User: The target is a PhnB-like domain-containing protein from Gammaproteobacteria.

Target sequence: MRIIPYLTFNGNCKQAFALYKEVLGGDLFSMSFAEAPEETGMPKDPNLIMHTCLTVGAFSLMASDCPPGQPFRKPQGVSVSLNVDSVEEAERLFNGLSAGGSVYMPLEKTFWAERFAMFEDRFGIAWMVNCEGEK

Starting minibinder sequence: SRRKLERLVRRFLRKFDRYLRRKGELDDEEKRQFKRLKKRKYREILAAHPGADVDDPDDLEEVRWALFLAFKSLMAEFMVSLREYRLRKQ

Every structure and binding effect here is computed, not measured.

What happens with the binder mutations K15R, R22K and K72L?

Reply: K15 forms salt bridges with the target's E38 and E39, and R22 with its E35, while K72 touches its Y6 and hydrogen-bonds to its S64. Predicted affinity is about the same, so the starting design remains the current lead. R15 keeps both bridges and adds target P37, K22 loses steady contact, and L72 moves to target M50. New packing may offset the lost polar contacts.

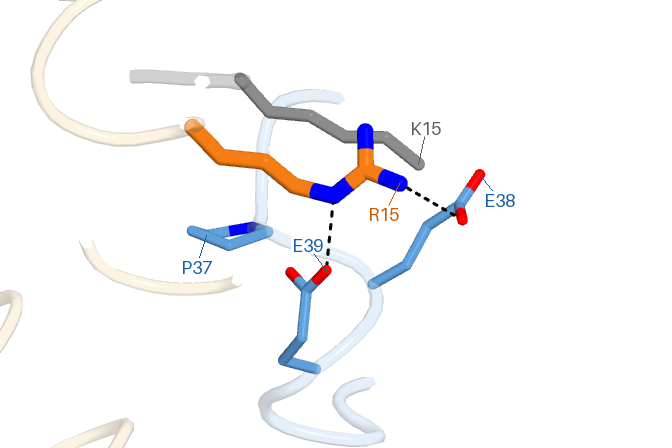
K15R beside target P37, E38 and E39, with the old side chain gray, the new one orange and target residues blue. Dashes in these pictures mark polar contacts in a single prediction; the description keeps to bonds found in a majority of the models.

User: What about L8Q, F68Y and A76I?

Reply: L8 touches target E39, A76 touches target M62, and F68 sits among the target's F33, T40, M42, M50 and P67. The variant is computed to be neutral and is set aside. Q8 only grazes E39, I76 adds target Y6, and Y68 keeps the same neighbors, suggesting that this largely nonpolar pocket has room for a hydroxyl.

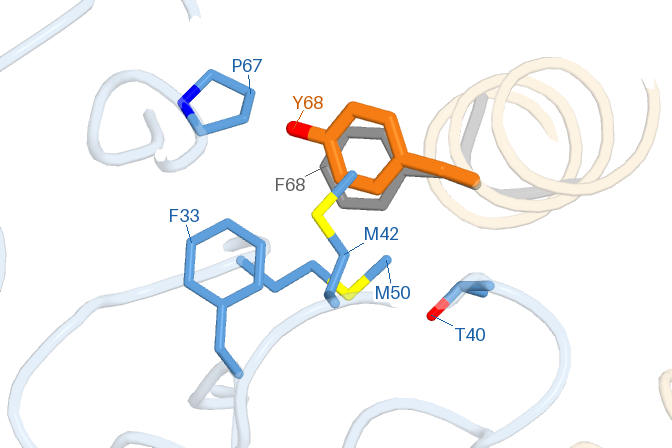
F68Y among target F33, T40, M42, M50 and P67.

User: And F12N with E84A?

Reply: F12, on helix 1, lies against the target's P37, E39 and T40, while E84, on helix 3, brushes its R2. This is a poorer predicted binder. Its placement on the target is uncertain, so contacts cannot explain the decline.

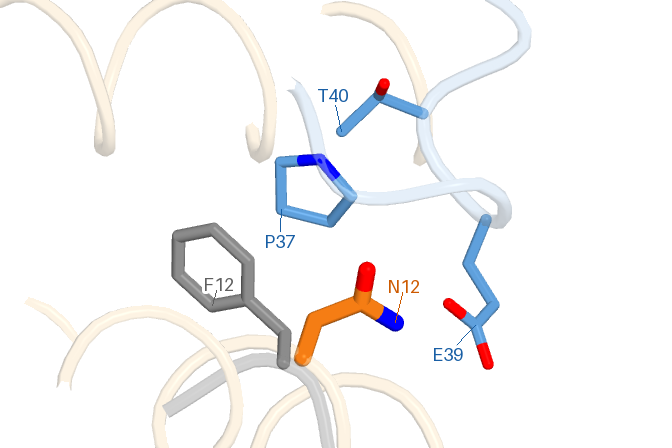
F12N with target P37, E39 and T40.

User: What does Y19A do?

Reply: Y19, on helix 1, rests on the target's F29, M31 and E35. Predicted affinity increases greatly, and this becomes the current lead. A19 makes no steady contact, but binder K23 gains a salt bridge to target E35, K15 reaches target P37, and L67 reaches target T40. Removing the bulky ring probably lets the helices settle more comfortably.

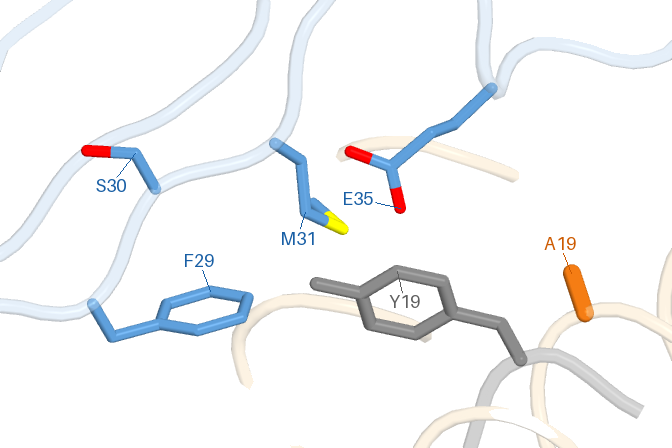
Y19A near target F29, S30, M31 and E35.

User: How do R11N, F68W and K72S fare?

Reply: In the current lead, R11 pairs with target E39, F68 fills its pocket, and K72 hydrogen-bonds to target Y6 and S64. The combination is predicted to impair binding. N11 loses the salt bridge, S72 bonds only to Y6, and W68 trades target F33 and T40 for S64. Any of these losses could contribute.

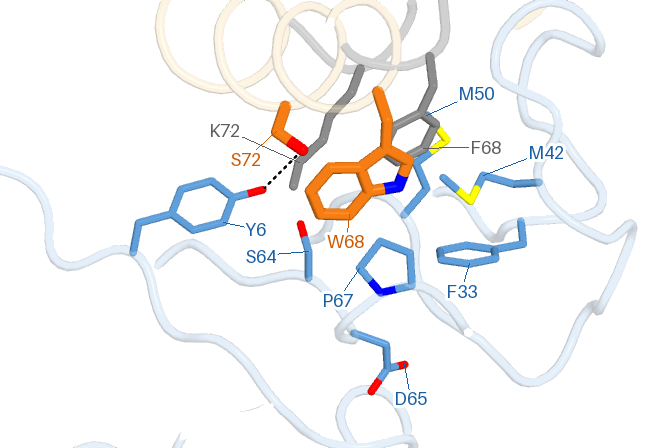
F68W and K72S with target Y6, F33, M42, M50, S64 and P67.

User: What about F12S and K72R?

Reply: F12 covers the target's P37, E39 and T40, and K72 meets its Y6, M50 and S64. Predicted affinity holds steady, and the current lead stays. S12 retains only E39 and R72 only the bond to S64. New packing of binder L20 and M75 against target F29 may compensate.

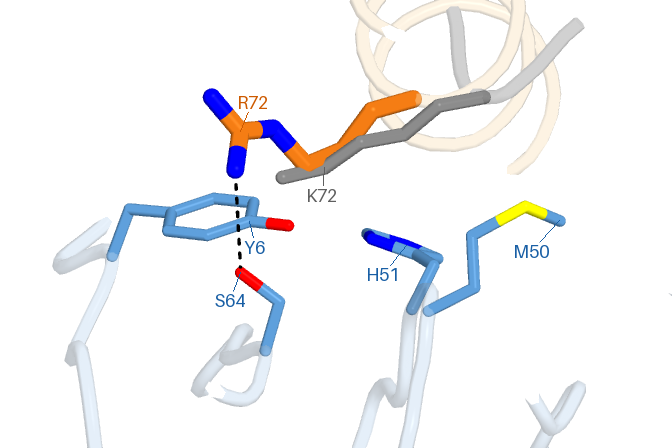
K72R near target Y6, M50, H51 and S64.

User: And R64K, L67F and F71Y?

Reply: Along helix 3, R64 touches the target's T40 and G41, L67 its E39 and T40, and F71 its E35, A36, P37 and M50. The set is computed to be unfavorable. K64 loses G41, F67 keeps its partners, and Y71 exchanges E35 and A36 for target M31. This variant alone cannot separate their effects.

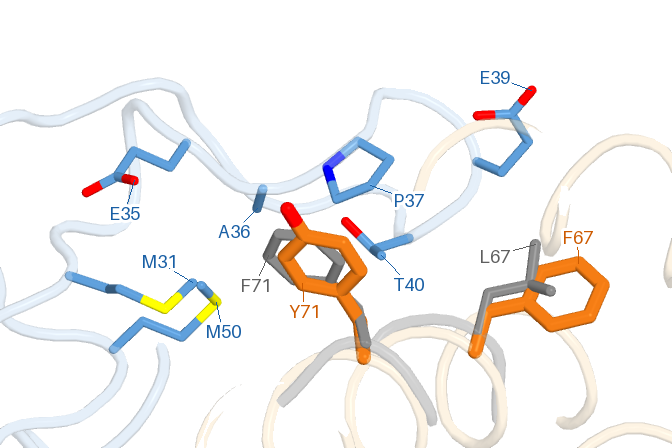
F71Y and L67F with target M31, P37, E39, T40 and M50.

User: What does F68W do by itself?

Reply: F68 occupies the pocket around target M42 and M50. Predicted affinity decreases. W68 reaches the same residues, but binder L67 leaves target T40 and K72 loses its hydrogen bond to target Y6. The larger ring may be nudging its neighbors out of place.

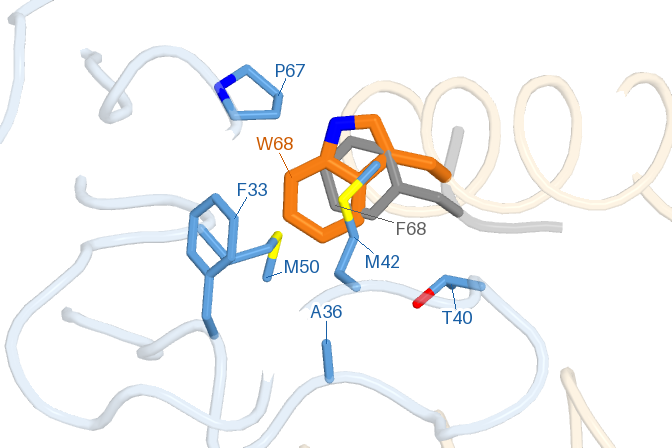
F68W among target F33, T40, M42, M50 and P67.

User: And F71Y alone?

Reply: F71 lies against the target's E35, A36, P37 and M50. The variant is a much poorer predicted binder. Y71 again shifts toward target M31, and packing of binder K15 and L67 against target E39 and T40, respectively, is lost. The only addition is a hydroxyl, which probably fits badly against this mostly nonpolar patch.

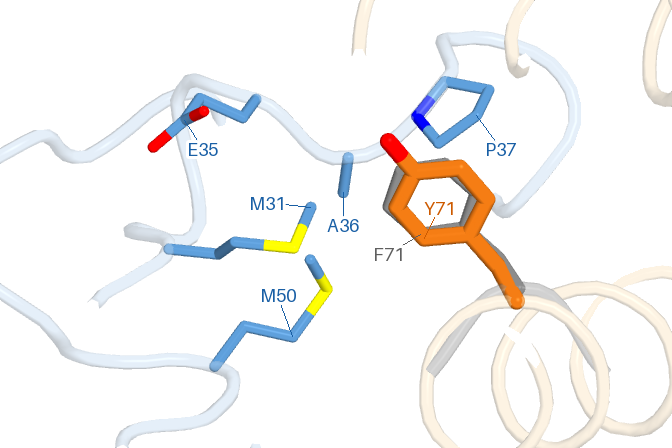
F71Y beside target M31, E35, A36, P37 and M50.

User: How about W65K with F68I?

Reply: W65 covers the target's M42, P67 and Q70, beside the pocket holding binder F68. The pair is predicted to impair binding severely. K65 only skims Q70, and I68 misses target F33 and M50. Removing both rings likely leaves this hydrophobic surface poorly covered.

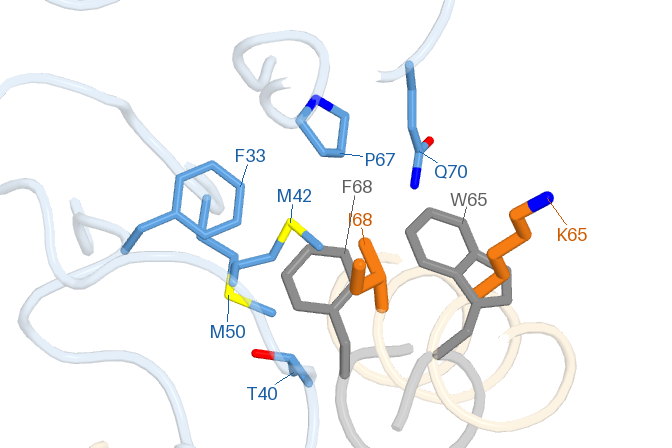
F68I and W65K with target F33, M42, M50, P67 and Q70.

User: What about F16A with F68Y?

Reply: F16 makes marginal contact with target P37, and F68 sits in its pocket. This is a better predicted binder and becomes the current lead, retaining Y19A. Both new residues keep the old contacts, while binder A19 reaches target M31, L20 reaches target F29, and R64 bonds to the backbone of target E38. Less bulk at 16 may help helix 1 settle, though neither mutation is isolated.

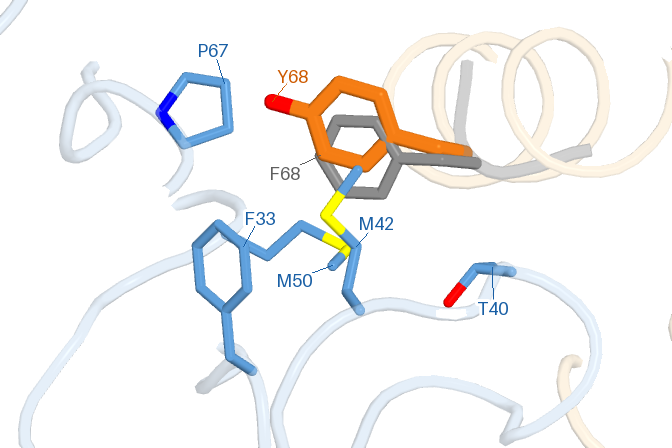
F68Y surrounded by target F33, T40, M42, M50 and P67.

User: And F12H with R83L?

Reply: F12 touches the target's P37, E39 and T40; R83 touches its T55, bonds to its S60 and lies near its R2. Predicted binding is essentially unchanged, so neither is kept. H12 loses T40, and L83 rests on target T55 and A58. Relief of repulsion between the arginines may balance the lost interactions.

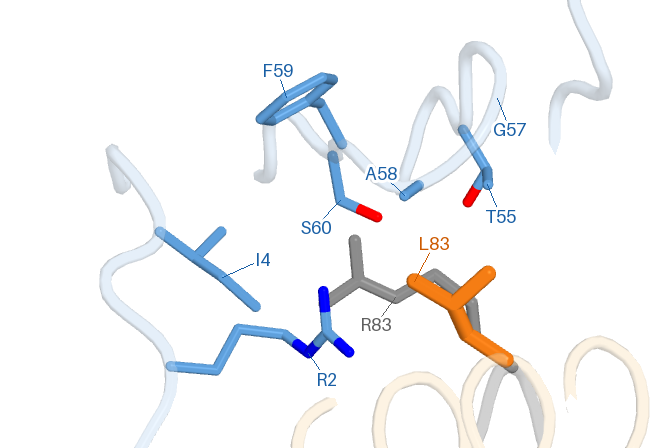
R83L near target R2, T55, A58 and S60.

User: What do A19L, G24I and F71L do?

Reply: A19 touches target M31, the loop residue G24 has no steady partner, and F71 meets target M31, A36, P37 and M50. The computed effect is neutral, leaving the current lead in place. L19 adds target E35 and I24 reaches target F29, perhaps making up for L71 losing P37.

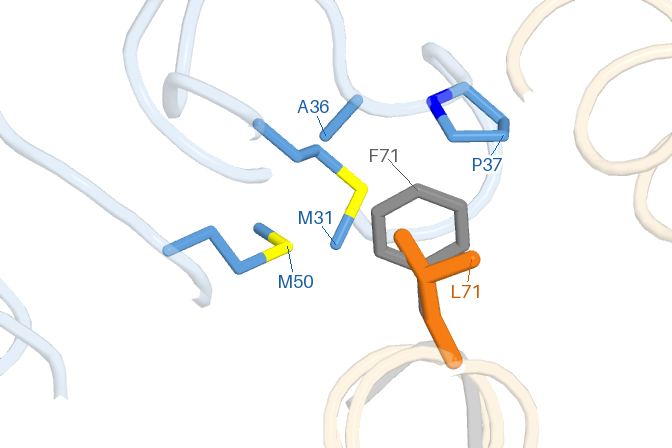
F71L beside target M31, A36, P37 and M50.

User: How about K15R, R64G and F71L?

Reply: K15 forms salt bridges with target E38 and E39, R64 bonds to their backbone, and F71 spans target M31, A36, P37 and M50. Predicted affinity decreases sharply. R15 loses both bridges and approaches the target's like-charged K44, G64 loses the backbone bonds, and L71 keeps only M31 and M50. K15R and F71L each appeared in neutral variants, so the cause may be the combination or glycine, which also tends to destabilize helices.

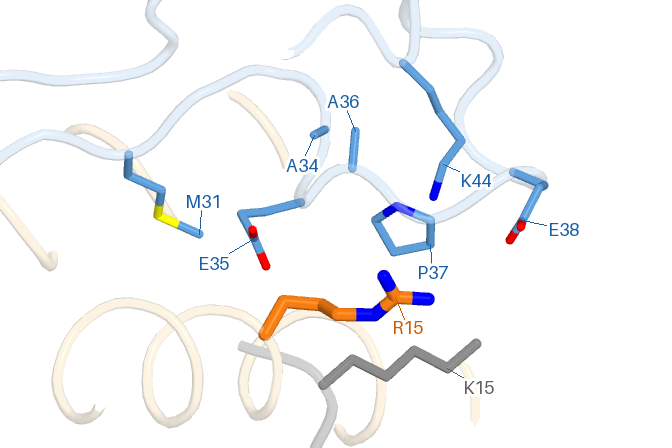
K15R with target E35, P37, E38 and K44.

User: What about L8R, G24I and V80Y?

Reply: L8 touches target E39, G24 has no stable contact, and V80 touches target R2. The set is predicted to improve binding, and all three join the current lead. Y80 extends across target R2 and I4, R8 stays against E39, and I24 finds no steady partner. Broader packing at 80 or positive charge near the glutamate could be responsible.

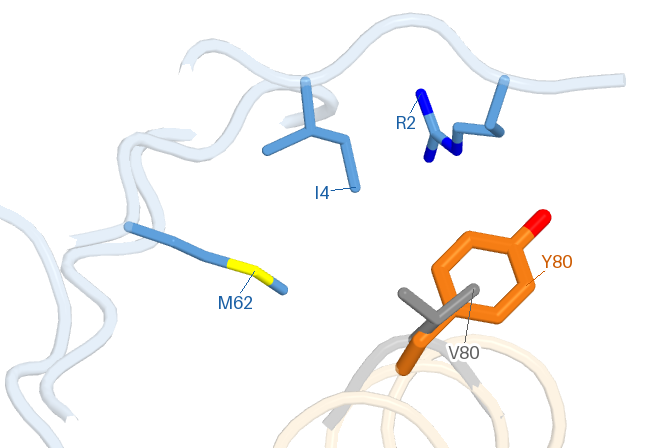
V80Y near target R2, I4 and M62.

User: And R11Y, K15M and Y68D?

Reply: R11 pairs with the target's E39, K15 with its E38 and E39, and Y68 contacts its F33, M42, M50 and P67. This is computed to be highly unfavorable. Y11 and M15 cannot form salt bridges, and D68 retains only the methionines. Losing the charge pairs and placing a carboxylate in a nonpolar pocket are both plausible costs.

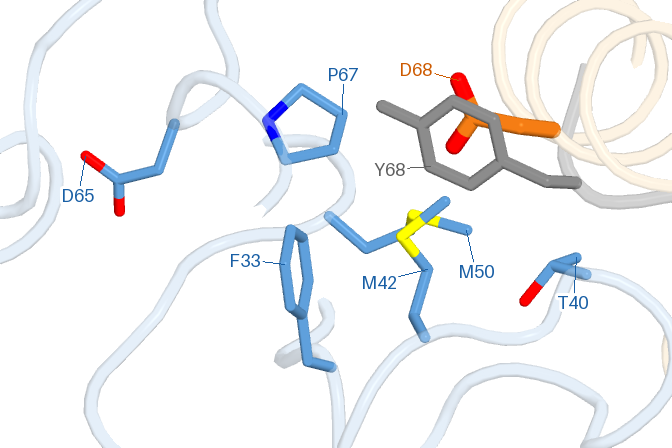
Y68D among target F33, M42, M50, D65 and P67.

User: What happens with Y68V and K72E?

Reply: Y68 fills the pocket, while K72 touches target Y6 and M50 and bonds to target S64. The result is a poorer predicted binder. V68 misses target F33 and M50, and E72 only brushes the lysine's partners. Valine is probably too short, and glutamate does not replace the hydrogen bond.

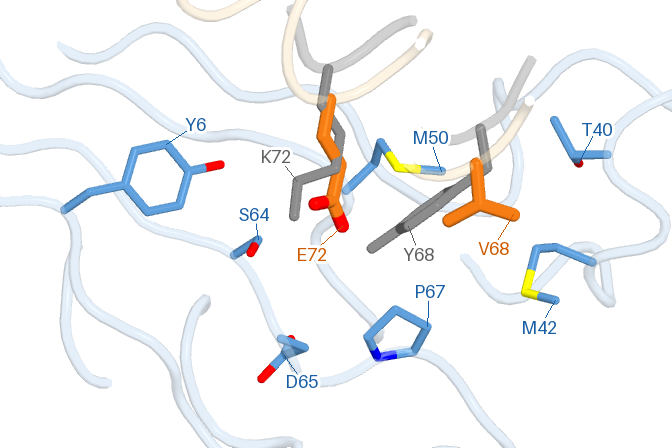
Y68V and K72E with target Y6, T40, M42, M50, S64 and P67.

User: How about R11K with Y68M?

Reply: R11 bridges to target E39, and Y68 spans target F33, M42, M50 and P67. Predicted affinity hardly moves, and the current lead stands. K11 touches E39 without a bridge, while M68 meets target T40, M42 and M50. A long, flexible nonpolar chain may substitute for the ring.

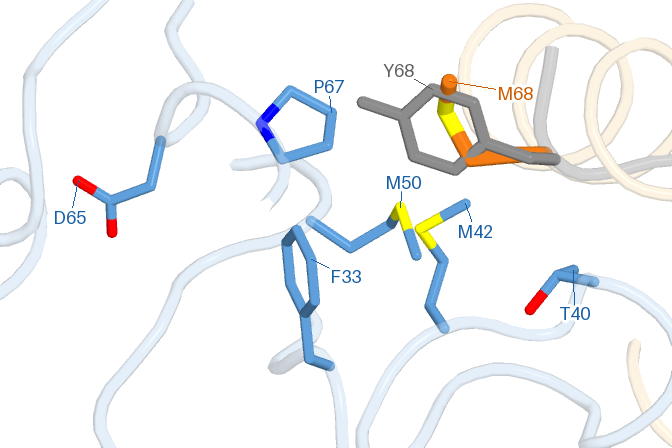
Y68M among target F33, T40, M42, M50 and P67.

User: And A16M with Y68F?

Reply: A16 grazes target P37, and Y68 occupies the pocket. The pair is computed to be unfavorable. M16 still only grazes P37, F68 adds target T40, and binder A19 loses target M31. Renewed bulk at 16 may shift helix 1, although losing the hydroxyl at 68 could also matter.

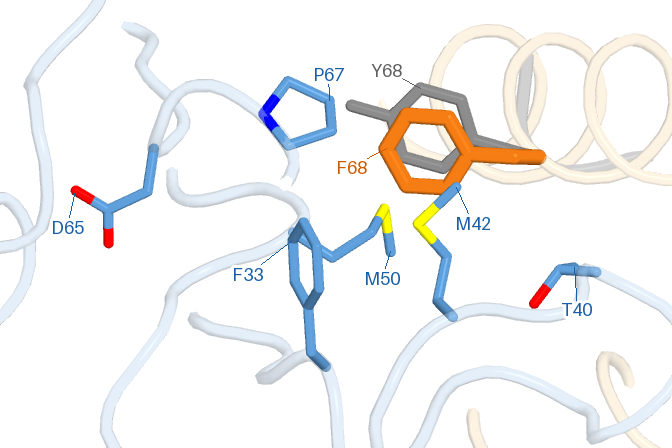
Y68F among target F33, T40, M42, M50 and P67.

User: Which design is best overall, and what does this target want from a binder?

Reply: The best carries L8R, F16A, Y19A, G24I, F68Y and V80Y. It is a far better predicted binder than the start, with a confidently modelled interface.

Its sequence: SRRKLERRVRRFLRKADRALRRKIELDDEEKRQFKRLKKRKYREILAAHPGADVDDPDDLEEVRWALYLAFKSLMAEFMYSLREYRLRKQ

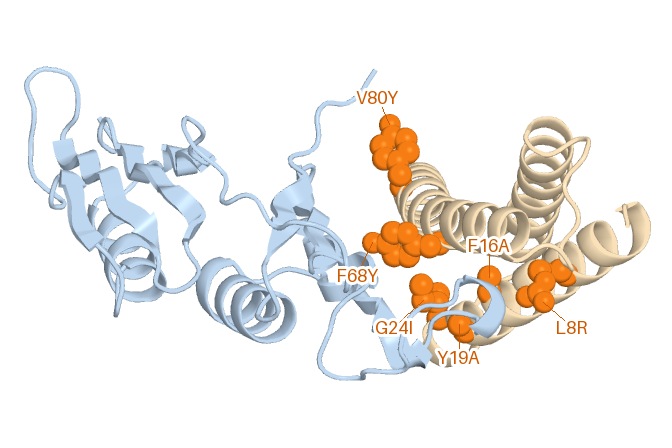
The final complex, with the target pale blue, the binder pale orange and side chains that differ from the start as orange spheres.

The predictions favor a largely hydrophobic face on binder helix 3. W65 covers target M42 and P67, tyrosine or phenylalanine at 68 fills the neighboring pocket, and F71 sits against target M31, P37 and M50. Methionine at 68 and leucine at 71 can be tolerated in some combinations. Around this core, R64 lies along target T40 and G41, K72 bonds to target S64, and Y80 covers target R2 and I4.

On helix 1, the predictions favor alanine over tyrosine at 19, probably a small residue at 16, and positive side chains at 11, 15 and 23 facing the target's E35, E38 and E39.

The clearest things they disfavor are tyrosine at 71 and tryptophan at 68, each seen in isolation. Combined variants also argue, less directly, against short, branched or acidic residues at 68, lysine at 65, glycine at 64 and glutamate at 72.